# Mutations in a minibinder against an HTH hxlR-type domain-containing protein

The target is an HTH hxlR-type domain-containing protein from Alphaproteobacteria.

Target sequence: MTMQDGKTRFPEGHLTCPVRRTLSVISGKWTLLILHELMVQPRRFNALKRDLNGISQRLLTAQLKAMVEEGLVHREVHDVVPPHVEYSLTAKGHSLKPVIDALEAWGAAEIAAEPAG

Starting binder sequence: MTEEERNRRFEEALDRAIATFKRQKEQGDEFGADWYAIFKKIREQGPKPDTPEEFLERIKRAAEEARQ

Folding the sequences together gives this model.
């Protein structure tokens, strides 16, 4: 029932559901674009919203919440005055770098950047 | 930059990703094993996504096909 009851951490030859879980996390382009921005540095919500031109506040909130729940993003509250929240990648989030690199090779960097030019 | 050059760069990025995920799979990393299977299938289908949305759709299809 738990992870400790498995003989191997990843049963070979058997189909597992990690592929479906990965797809649920990256089903939209916004998740990958958020990952791209966070691979550079931690960011506050408003900075992400500005850099991801065209995303609504409601959608960004939902995406970040899903990414935190899936263990891709870490949300940290800084206890200062005024307090602020930063989002950063976890180790799992950073492990998606090869996916981001493939998107960059196809020109995803232009999509993640402001379409100014 | 020509279409052929863009396709070549895309294929190189796929090959680098496949190599990285293959090493993760060999180390027992379930997440890496899943991405390895997906990228291998995309590589075999040919690299002709026109947009990032199309690339994501290929990932989704490859994962669903691997499930069956």
């Amino acid at each position: 029932m738990t992870m400790q009851d498995g003989k191997t951490r990843f049963p070979e030859g058997h189909l597992t559901c990690p592929v479906r879980r990965t797809l649920s996390v990256i089903s939209g382009k916004w998740t990958l674009l958020i990952l791209h921005e966070l691979m550079v540095q931690p960011r506050r919500f408003n900075a992400l919203k500005r850099d991801l031109n065209g995303i609504s506040q409601r959608l960004l909130t939902a995406q970040l919440k899903a990414m935190v729940e899936e263990g891709l993003v870490h949300r940290e509250v800084h206890d200062v005055v005024p307090p602020h929240v930063e989002y950063s990648l976890t180790a799992k989030g950073h492990s998606l770098k090869p996916v981001i690199d493939a998107l960059e090779a196809w020109g995803a960097a232009e999509i993640a950047a402001e379409p100014a030019g | 930059m020509t279409e052929e050059e863009r396709n070549r760069r895309f294929e190189e990025a796929l090959d680098r990703a496949i190599a990285t995920f293959k090493r993760q799979k060999e180390q027992g990393d379930e997440f890496g094993a899943d991405w390895y299977a997906i990228f291998k299938k995309i590589r075999e289908q040919g690299p002709k996504p026109d947009t990032p949305e199309e690339f994501l759709e290929r990932i989704k299809r490859a994962a669903e096909e691997a499930r069956q």

All structures and binding changes described here are computed predictions, not laboratory measurements.

## 1. Mutant F31Y/F55I

F31Y/F55I leaves predicted binding about the same as that of the starting design, the first baseline. It adds a hydroxyl to the binder's Phe31 in helix 2 and replaces its Phe55 in helix 3 with a branched aliphatic residue. Neither design is reliably placed on the target, so contacts cannot be compared. The baseline stays.

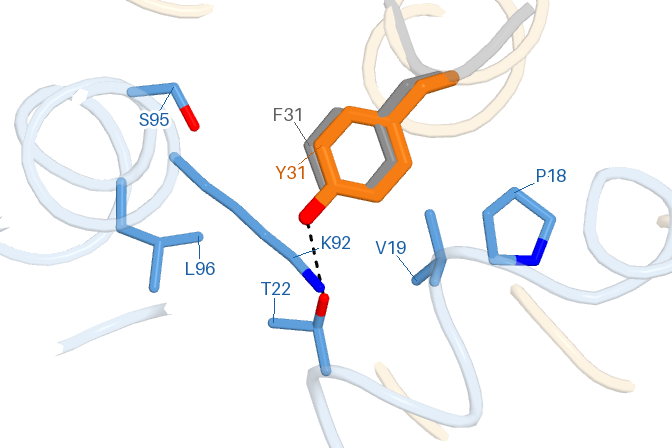
F31Y near target Pro18, Val19, Thr22 and Leu96, with the old binder laid onto the new pose (old side chain gray, new one orange, target residues blue). These views use one predicted model apiece and draw its polar contacts as dashes; only those that persist from model to model count as bonds in the text.

## 2. Mutant R6E/F31L/F55R

R6E/F31L/F55R is predicted to impair binding and is dropped. It reverses a charge in binder helix 1, removes the ring at position 31 and makes position 55 cationic. Burying arginine in place of phenylalanine would be costly, but no dependable pose is available to support that explanation.

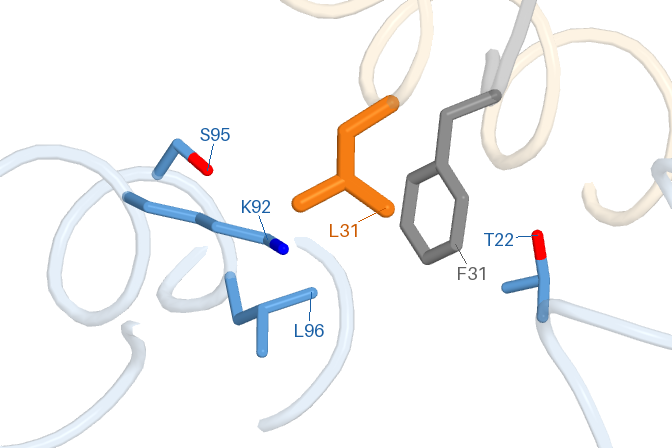
F31L with target Thr22, Lys92, Ser95 and Leu96.

## 3. Mutant E30D/A66K

With E30D/A66K, the modelled interaction is essentially unchanged. An acidic side chain in binder helix 2 becomes shorter, and helix 3 gains a positive charge near its end. The binder's placement remains uncertain, and the starting design is retained.

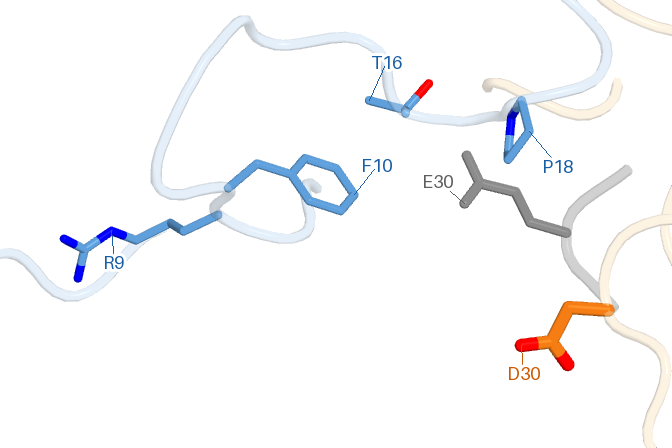
E30D with target Arg9, Phe10, Thr16 and Pro18.

## 4. Mutant N7Q/D34M/P52K

N7Q/D34M/P52K is about level with the baseline by the score and is not kept. The mutations lengthen an amide in binder helix 1, make an acidic site in helix 2 hydrophobic and replace the proline at the start of helix 3. Still no well-defined complex emerges.

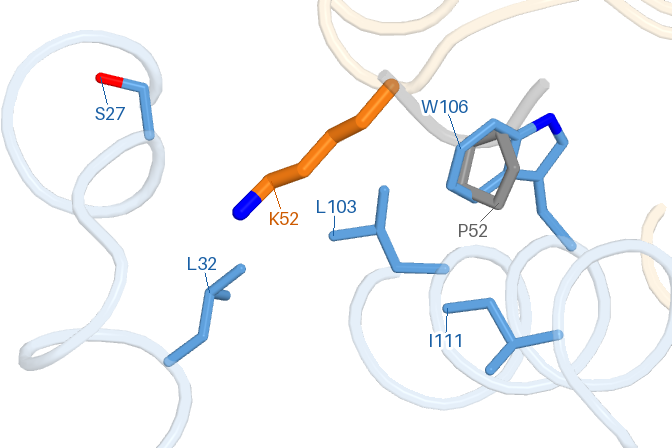
P52K with target Ser27, Leu32, Leu103, Trp106 and Ile111.

## 5. Mutant D29G/L56A

D29G/L56A is predicted to bind more weakly and is discarded. Glycine can loosen the binder's loop before helix 2, while alanine removes hydrophobic bulk from helix 3. Either could matter, but with both poses uncertain, contacts offer no explanation.

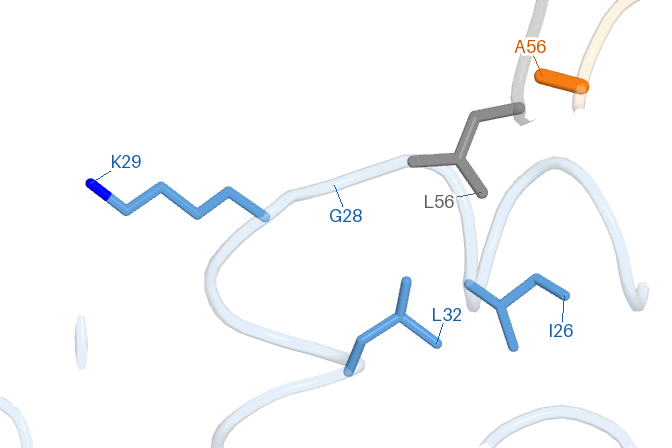
L56A with target Ile26, Gly28, Lys29 and Leu32.

## 6. Mutant I38V/D50N/F55Q

For I38V/D50N/F55Q, the modelled interaction gets weaker, and the baseline stands. The binder loses a methylene in helix 2, a charge in the loop before helix 3 and the ring at position 55. No reliable contacts can be assigned. Both mutants with a polar residue at 55 fare worse, whereas the one with isoleucine does not, hinting at a hydrophobic preference, although each carries other mutations.

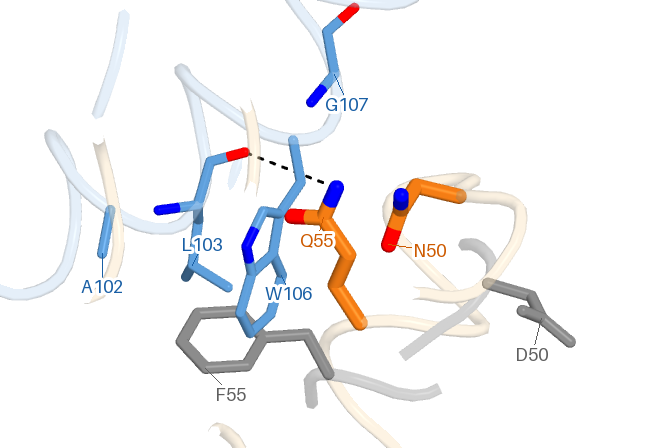
F55Q and D50N with target Ala102, Leu103, Trp106 and Gly107.

## 7. Mutant T51S/E53Q

T51S/E53Q is predicted to improve binding greatly and becomes the baseline. The binder now adopts a well-defined pose. Its Ser51, in the loop before helix 3, only grazes target Trp106. Its Gln53, early in that helix, hydrogen-bonds to the backbone of target Glu110 and Ala113 and rests against Pro115.

An amide can donate hydrogen bonds to backbone carbonyls, which a charged glutamate cannot, and it avoids repulsion from target Glu110. This is a plausible source of the gain, but the two mutations are not tested separately.

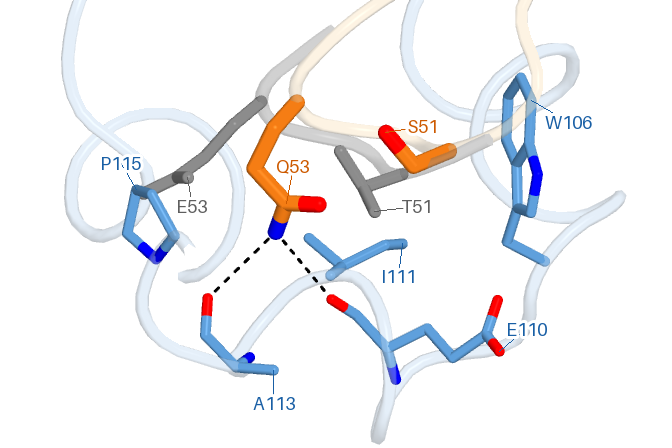
E53Q and T51S with target Trp106, Glu110, Ile111, Ala113 and Pro115, the old binder laid onto the new pose.

## 8. Mutant F21Y/W35F/A66L

F21Y/W35F/A66L is superior by the score, and all three mutations are carried forward. In binder helix 1, Phe21 lies against target Pro98 and Val99. Tyr21 keeps the Pro98 contact and, while losing Val99, hydrogen-bonds to the backbone of target Ser95.

In helix 2, the binder's Trp35 touches target Thr22, Ile26, Leu96 and Val99. The smaller Phe35 retains the last two and exchanges the others for Val19 and Leu23, suggesting a better fit to this aliphatic patch. In helix 3, Leu66 reaches target Leu15, where alanine has no consistent partner. Any of these changes may contribute.

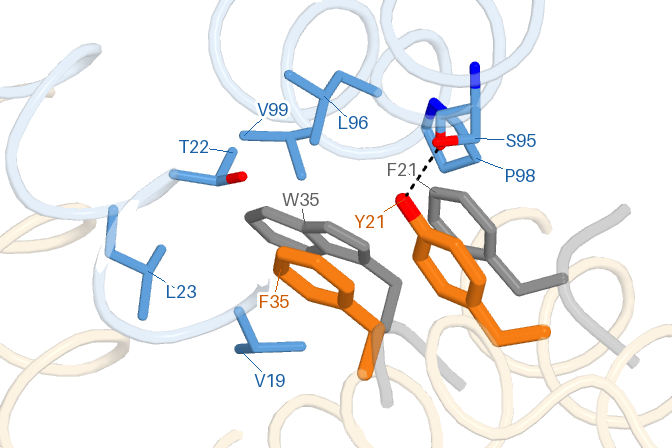
W35F and F21Y with target Val19, Thr22, Leu23, Ser95, Leu96, Pro98 and Val99.

## 9. Mutant I59L/E64D

I59L/E64D is predicted to bind more tightly and replaces the baseline. Both sites lie in binder helix 3. Leu59 meets target Leu23, just as isoleucine does. Glu64 only brushes target Arg20, whereas the shorter Asp64 sits against it and forms a salt bridge.

The binder also gains contacts from Ile38 to target Val19 and from Ala63 to target Arg20. A better-placed carboxylate and closer seating of the helices could explain the result, though neither mutation can be credited alone.

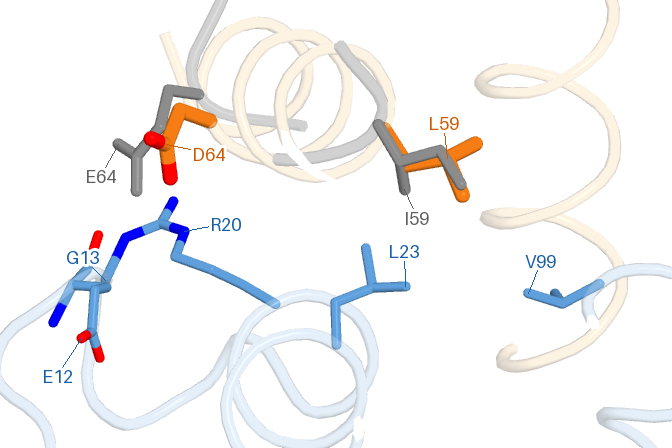
I59L and E64D with target Glu12, Gly13, Arg20, Leu23 and Val99.

## 10. Mutant F10K/S51N/L59K

With F10K/S51N/L59K, the modelled interaction gets much weaker, and the mutant is set aside. In the baseline, binder Phe10 in helix 1 covers target Ala102, Ala105 and Trp106, Leu59 meets target Leu23, and Ser51 skims Trp106. The mutant has no dependable pose. Two lysines facing nonpolar surfaces, with nothing to offset their charge, are a likely cause, although Asn51 may add to the loss.

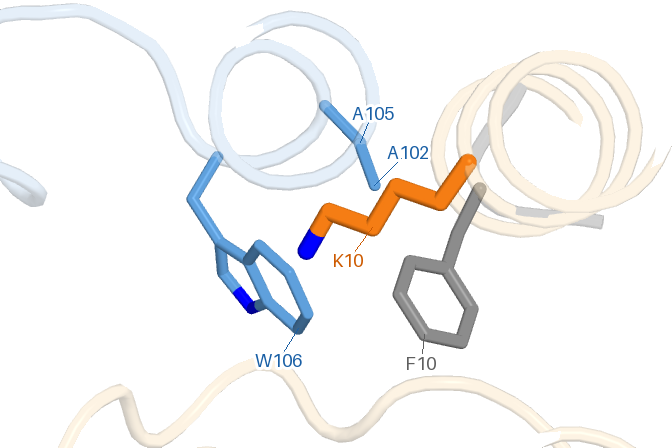
F10K with target Ala102, Ala105 and Trp106, the mutant laid onto the baseline's pose.

## 11. Mutant F39Y/Q53H

F39Y/Q53H is far inferior by the score and is not adopted. Binder Phe39, in helix 2, lies against target Val99 in the baseline. Gln53 by now makes only glancing contact with target Glu110, Ile111, Ala113 and Pro115, without its earlier hydrogen bonds. The mutant can no longer be placed reliably. The tyrosine hydroxyl may be buried without a partner, or histidine may fit poorly where a flexible amide is accommodated.

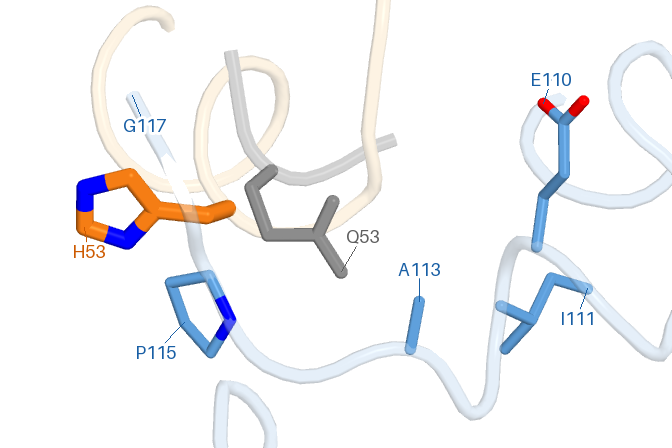
Q53H with target Glu110, Ile111, Ala113, Pro115 and Gly117, the mutant laid onto the baseline's pose.

## 12. Mutant A17S/I38T/P49V

A17S/I38T/P49V is predicted to weaken binding, so the baseline is kept. In binder helix 1, Ser17 retains alanine's contact with target Pro98 and adds a hydrogen bond to its backbone. Thr38, however, scarcely reaches target Val19, which isoleucine contacts fully. In the loop, Val49 meets target Trp106 as proline does.

Elsewhere, binder Ala13 loses target Ala102, binder Asp50 loses its backbone hydrogen bond to Trp106, and binder Lys60 approaches the like-charged target Arg20. Together these costs appear to outweigh the new hydrogen bond.

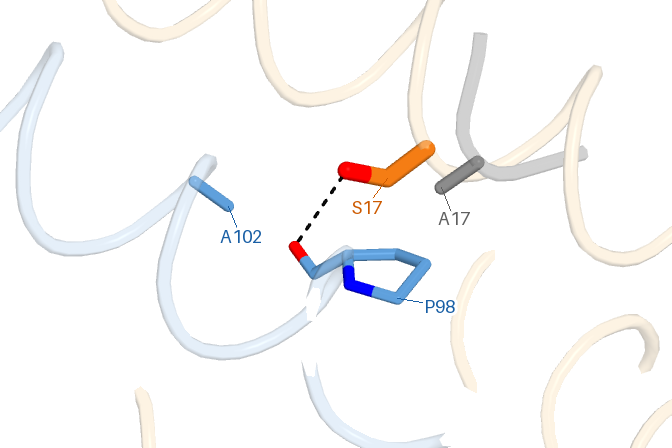
A17S with target Pro98 and Ala102.

## 13. Mutant F31Q/S51V

F31Q/S51V is predicted to bind far more weakly and is dropped. The baseline's Phe31 spans target Pro18, Val19, Thr22, Lys92 and Leu96, while its Ser51 is marginal to target Trp106. The mutant's pose is unresolved. Glutamine is probably a poor substitute for a ring on this broad, largely nonpolar surface, but valine could also disturb the turn into helix 3.

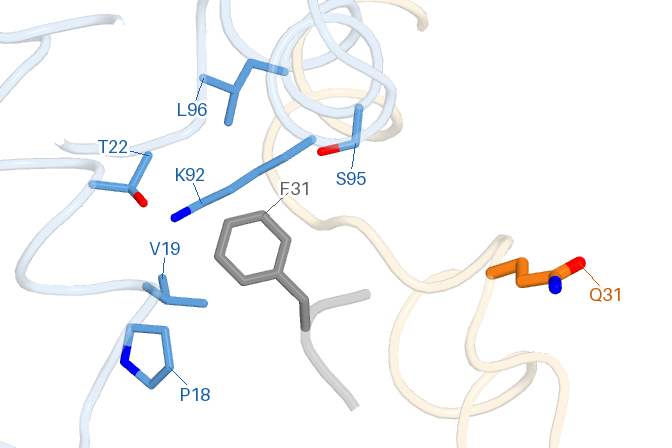
F31Q with target Pro18, Val19, Thr22, Lys92, Ser95 and Leu96, the mutant laid onto the baseline's pose.

## 14. Mutant T20I/P49K

T20I/P49K weakens the modelled interaction and is not carried forward. In binder helix 1, Ile20 touches target Pro98 just as threonine does. Lys49 keeps only a faint contact with target Trp106, against which proline sits closely.

Binder Asp50 now leans on that tryptophan, but binder Pro52 and Phe55 both lose it, and Lys60 again nears target Arg20. The pattern suggests that the rigid Pro49 helps arrange the loop around Trp106, though Ile20 may share responsibility.

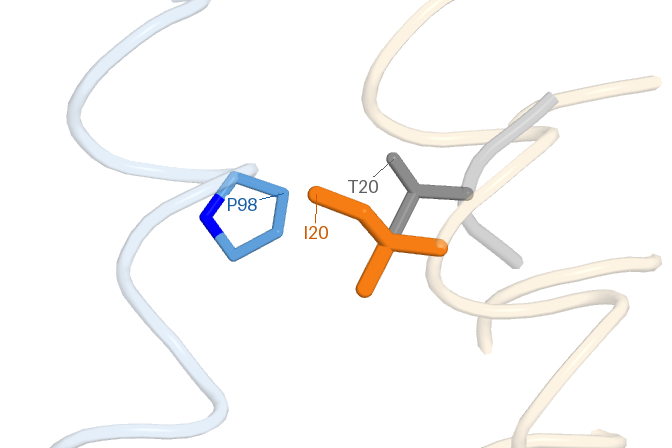
T20I with target Pro98.

## 15. Mutant A13W/P49W/D50Y

A13W/P49W/D50Y is predicted to impair binding severely, and the baseline remains. Binder Ala13, in helix 1, touches only target Ala102, whereas Trp13 also reaches Asp101 and Ala105. Binder Trp49 and Tyr50 both lie against target Trp106, but the backbone hydrogen bond from position 50 is gone. Binder Leu56 gains target Ser27.

The added contacts do not account for the decline. Three bulky rings may crowd a closely fitted interface or distort the loop.

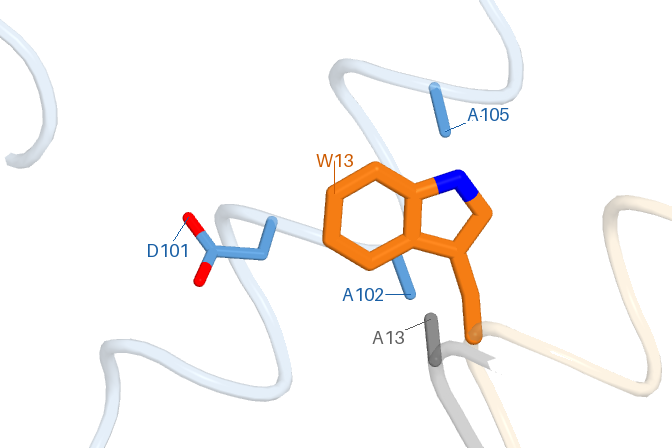
A13W with target Asp101, Ala102 and Ala105.

## 16. Mutant S51P/D64P

S51P/D64P is much inferior by the score and is discarded. Binder Pro51, like serine, only grazes target Trp106. Pro64 still touches target Arg20 but cannot form the aspartate's salt bridge. Binder Ile38 loses target Val19, while Leu56 gains target Ser27. The missing ion pair and proline's tendency to break helices are plausible causes, with a possible contribution from the stiffened loop.

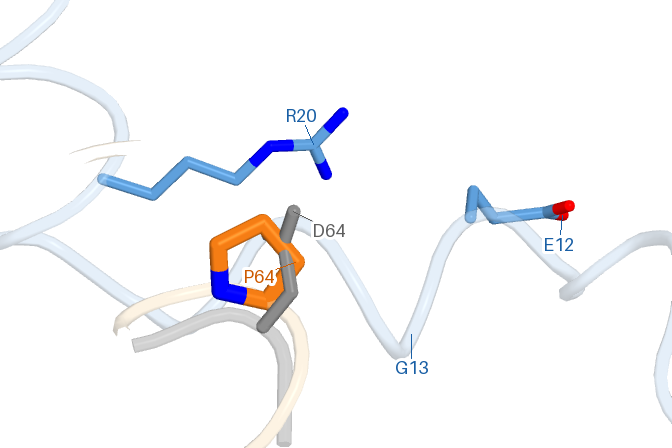
D64P with target Glu12, Gly13 and Arg20.

## The best design and what the target favors

The best design is mutant 9, which carries F21Y/W35F/T51S/E53Q/I59L/E64D/A66L. It has a confidently modelled interface and is predicted to bind far more tightly than the starting design.

Final binder sequence: MTEEERNRRFEEALDRAIATYKRQKEQGDEFGADFYAIFKKIREQGPKPDSPQEFLERLKRAADELRQ

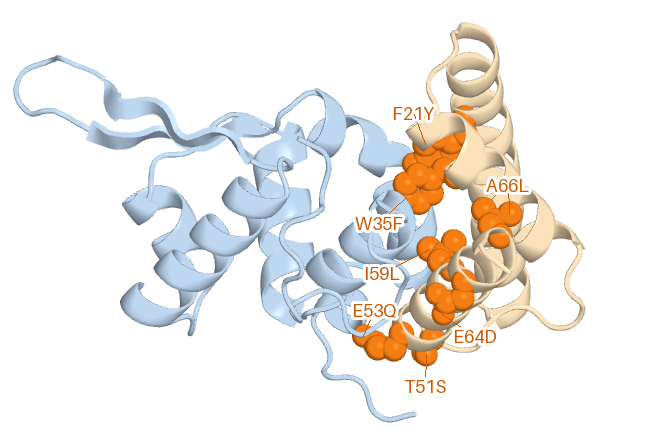
The whole final complex, with the target pale blue, the binder pale orange and side chains that differ from the start as orange spheres.

The predictions favor a mostly hydrophobic face built from all three binder helices. Aromatic Phe31, Phe35 and Phe39, with aliphatic Ile38 and Leu59, cover the target patch around Val19, Leu23, Leu96 and Val99. Binder Phe10, Phe55 and Leu56 cover the region of target Ala102, Leu103 and Trp106, and Pro49 and Pro52 also meet that tryptophan. Small Ala13 and Ala17 suit the close approach to target Ala102 and Pro98.

The favored polar features are binder Tyr21 bonding to the target Ser95 backbone, a short acid at binder position 64 pairing with target Arg20, and the backbone hydrogen bond between binder Asp50 and target Trp106. Ser51 and neutral Gln53 accompany the arrival of a defined pose and appear worth keeping, despite their light final contacts.

Because every mutant combines mutations, individual preferences remain inferences. The predictions argue against charged or polar replacements in the hydrophobic face, bulky rings at binder positions 13, 49 and 50, loss of Pro49, proline within helix 3, and shifts that bring binder Lys60 near target Arg20.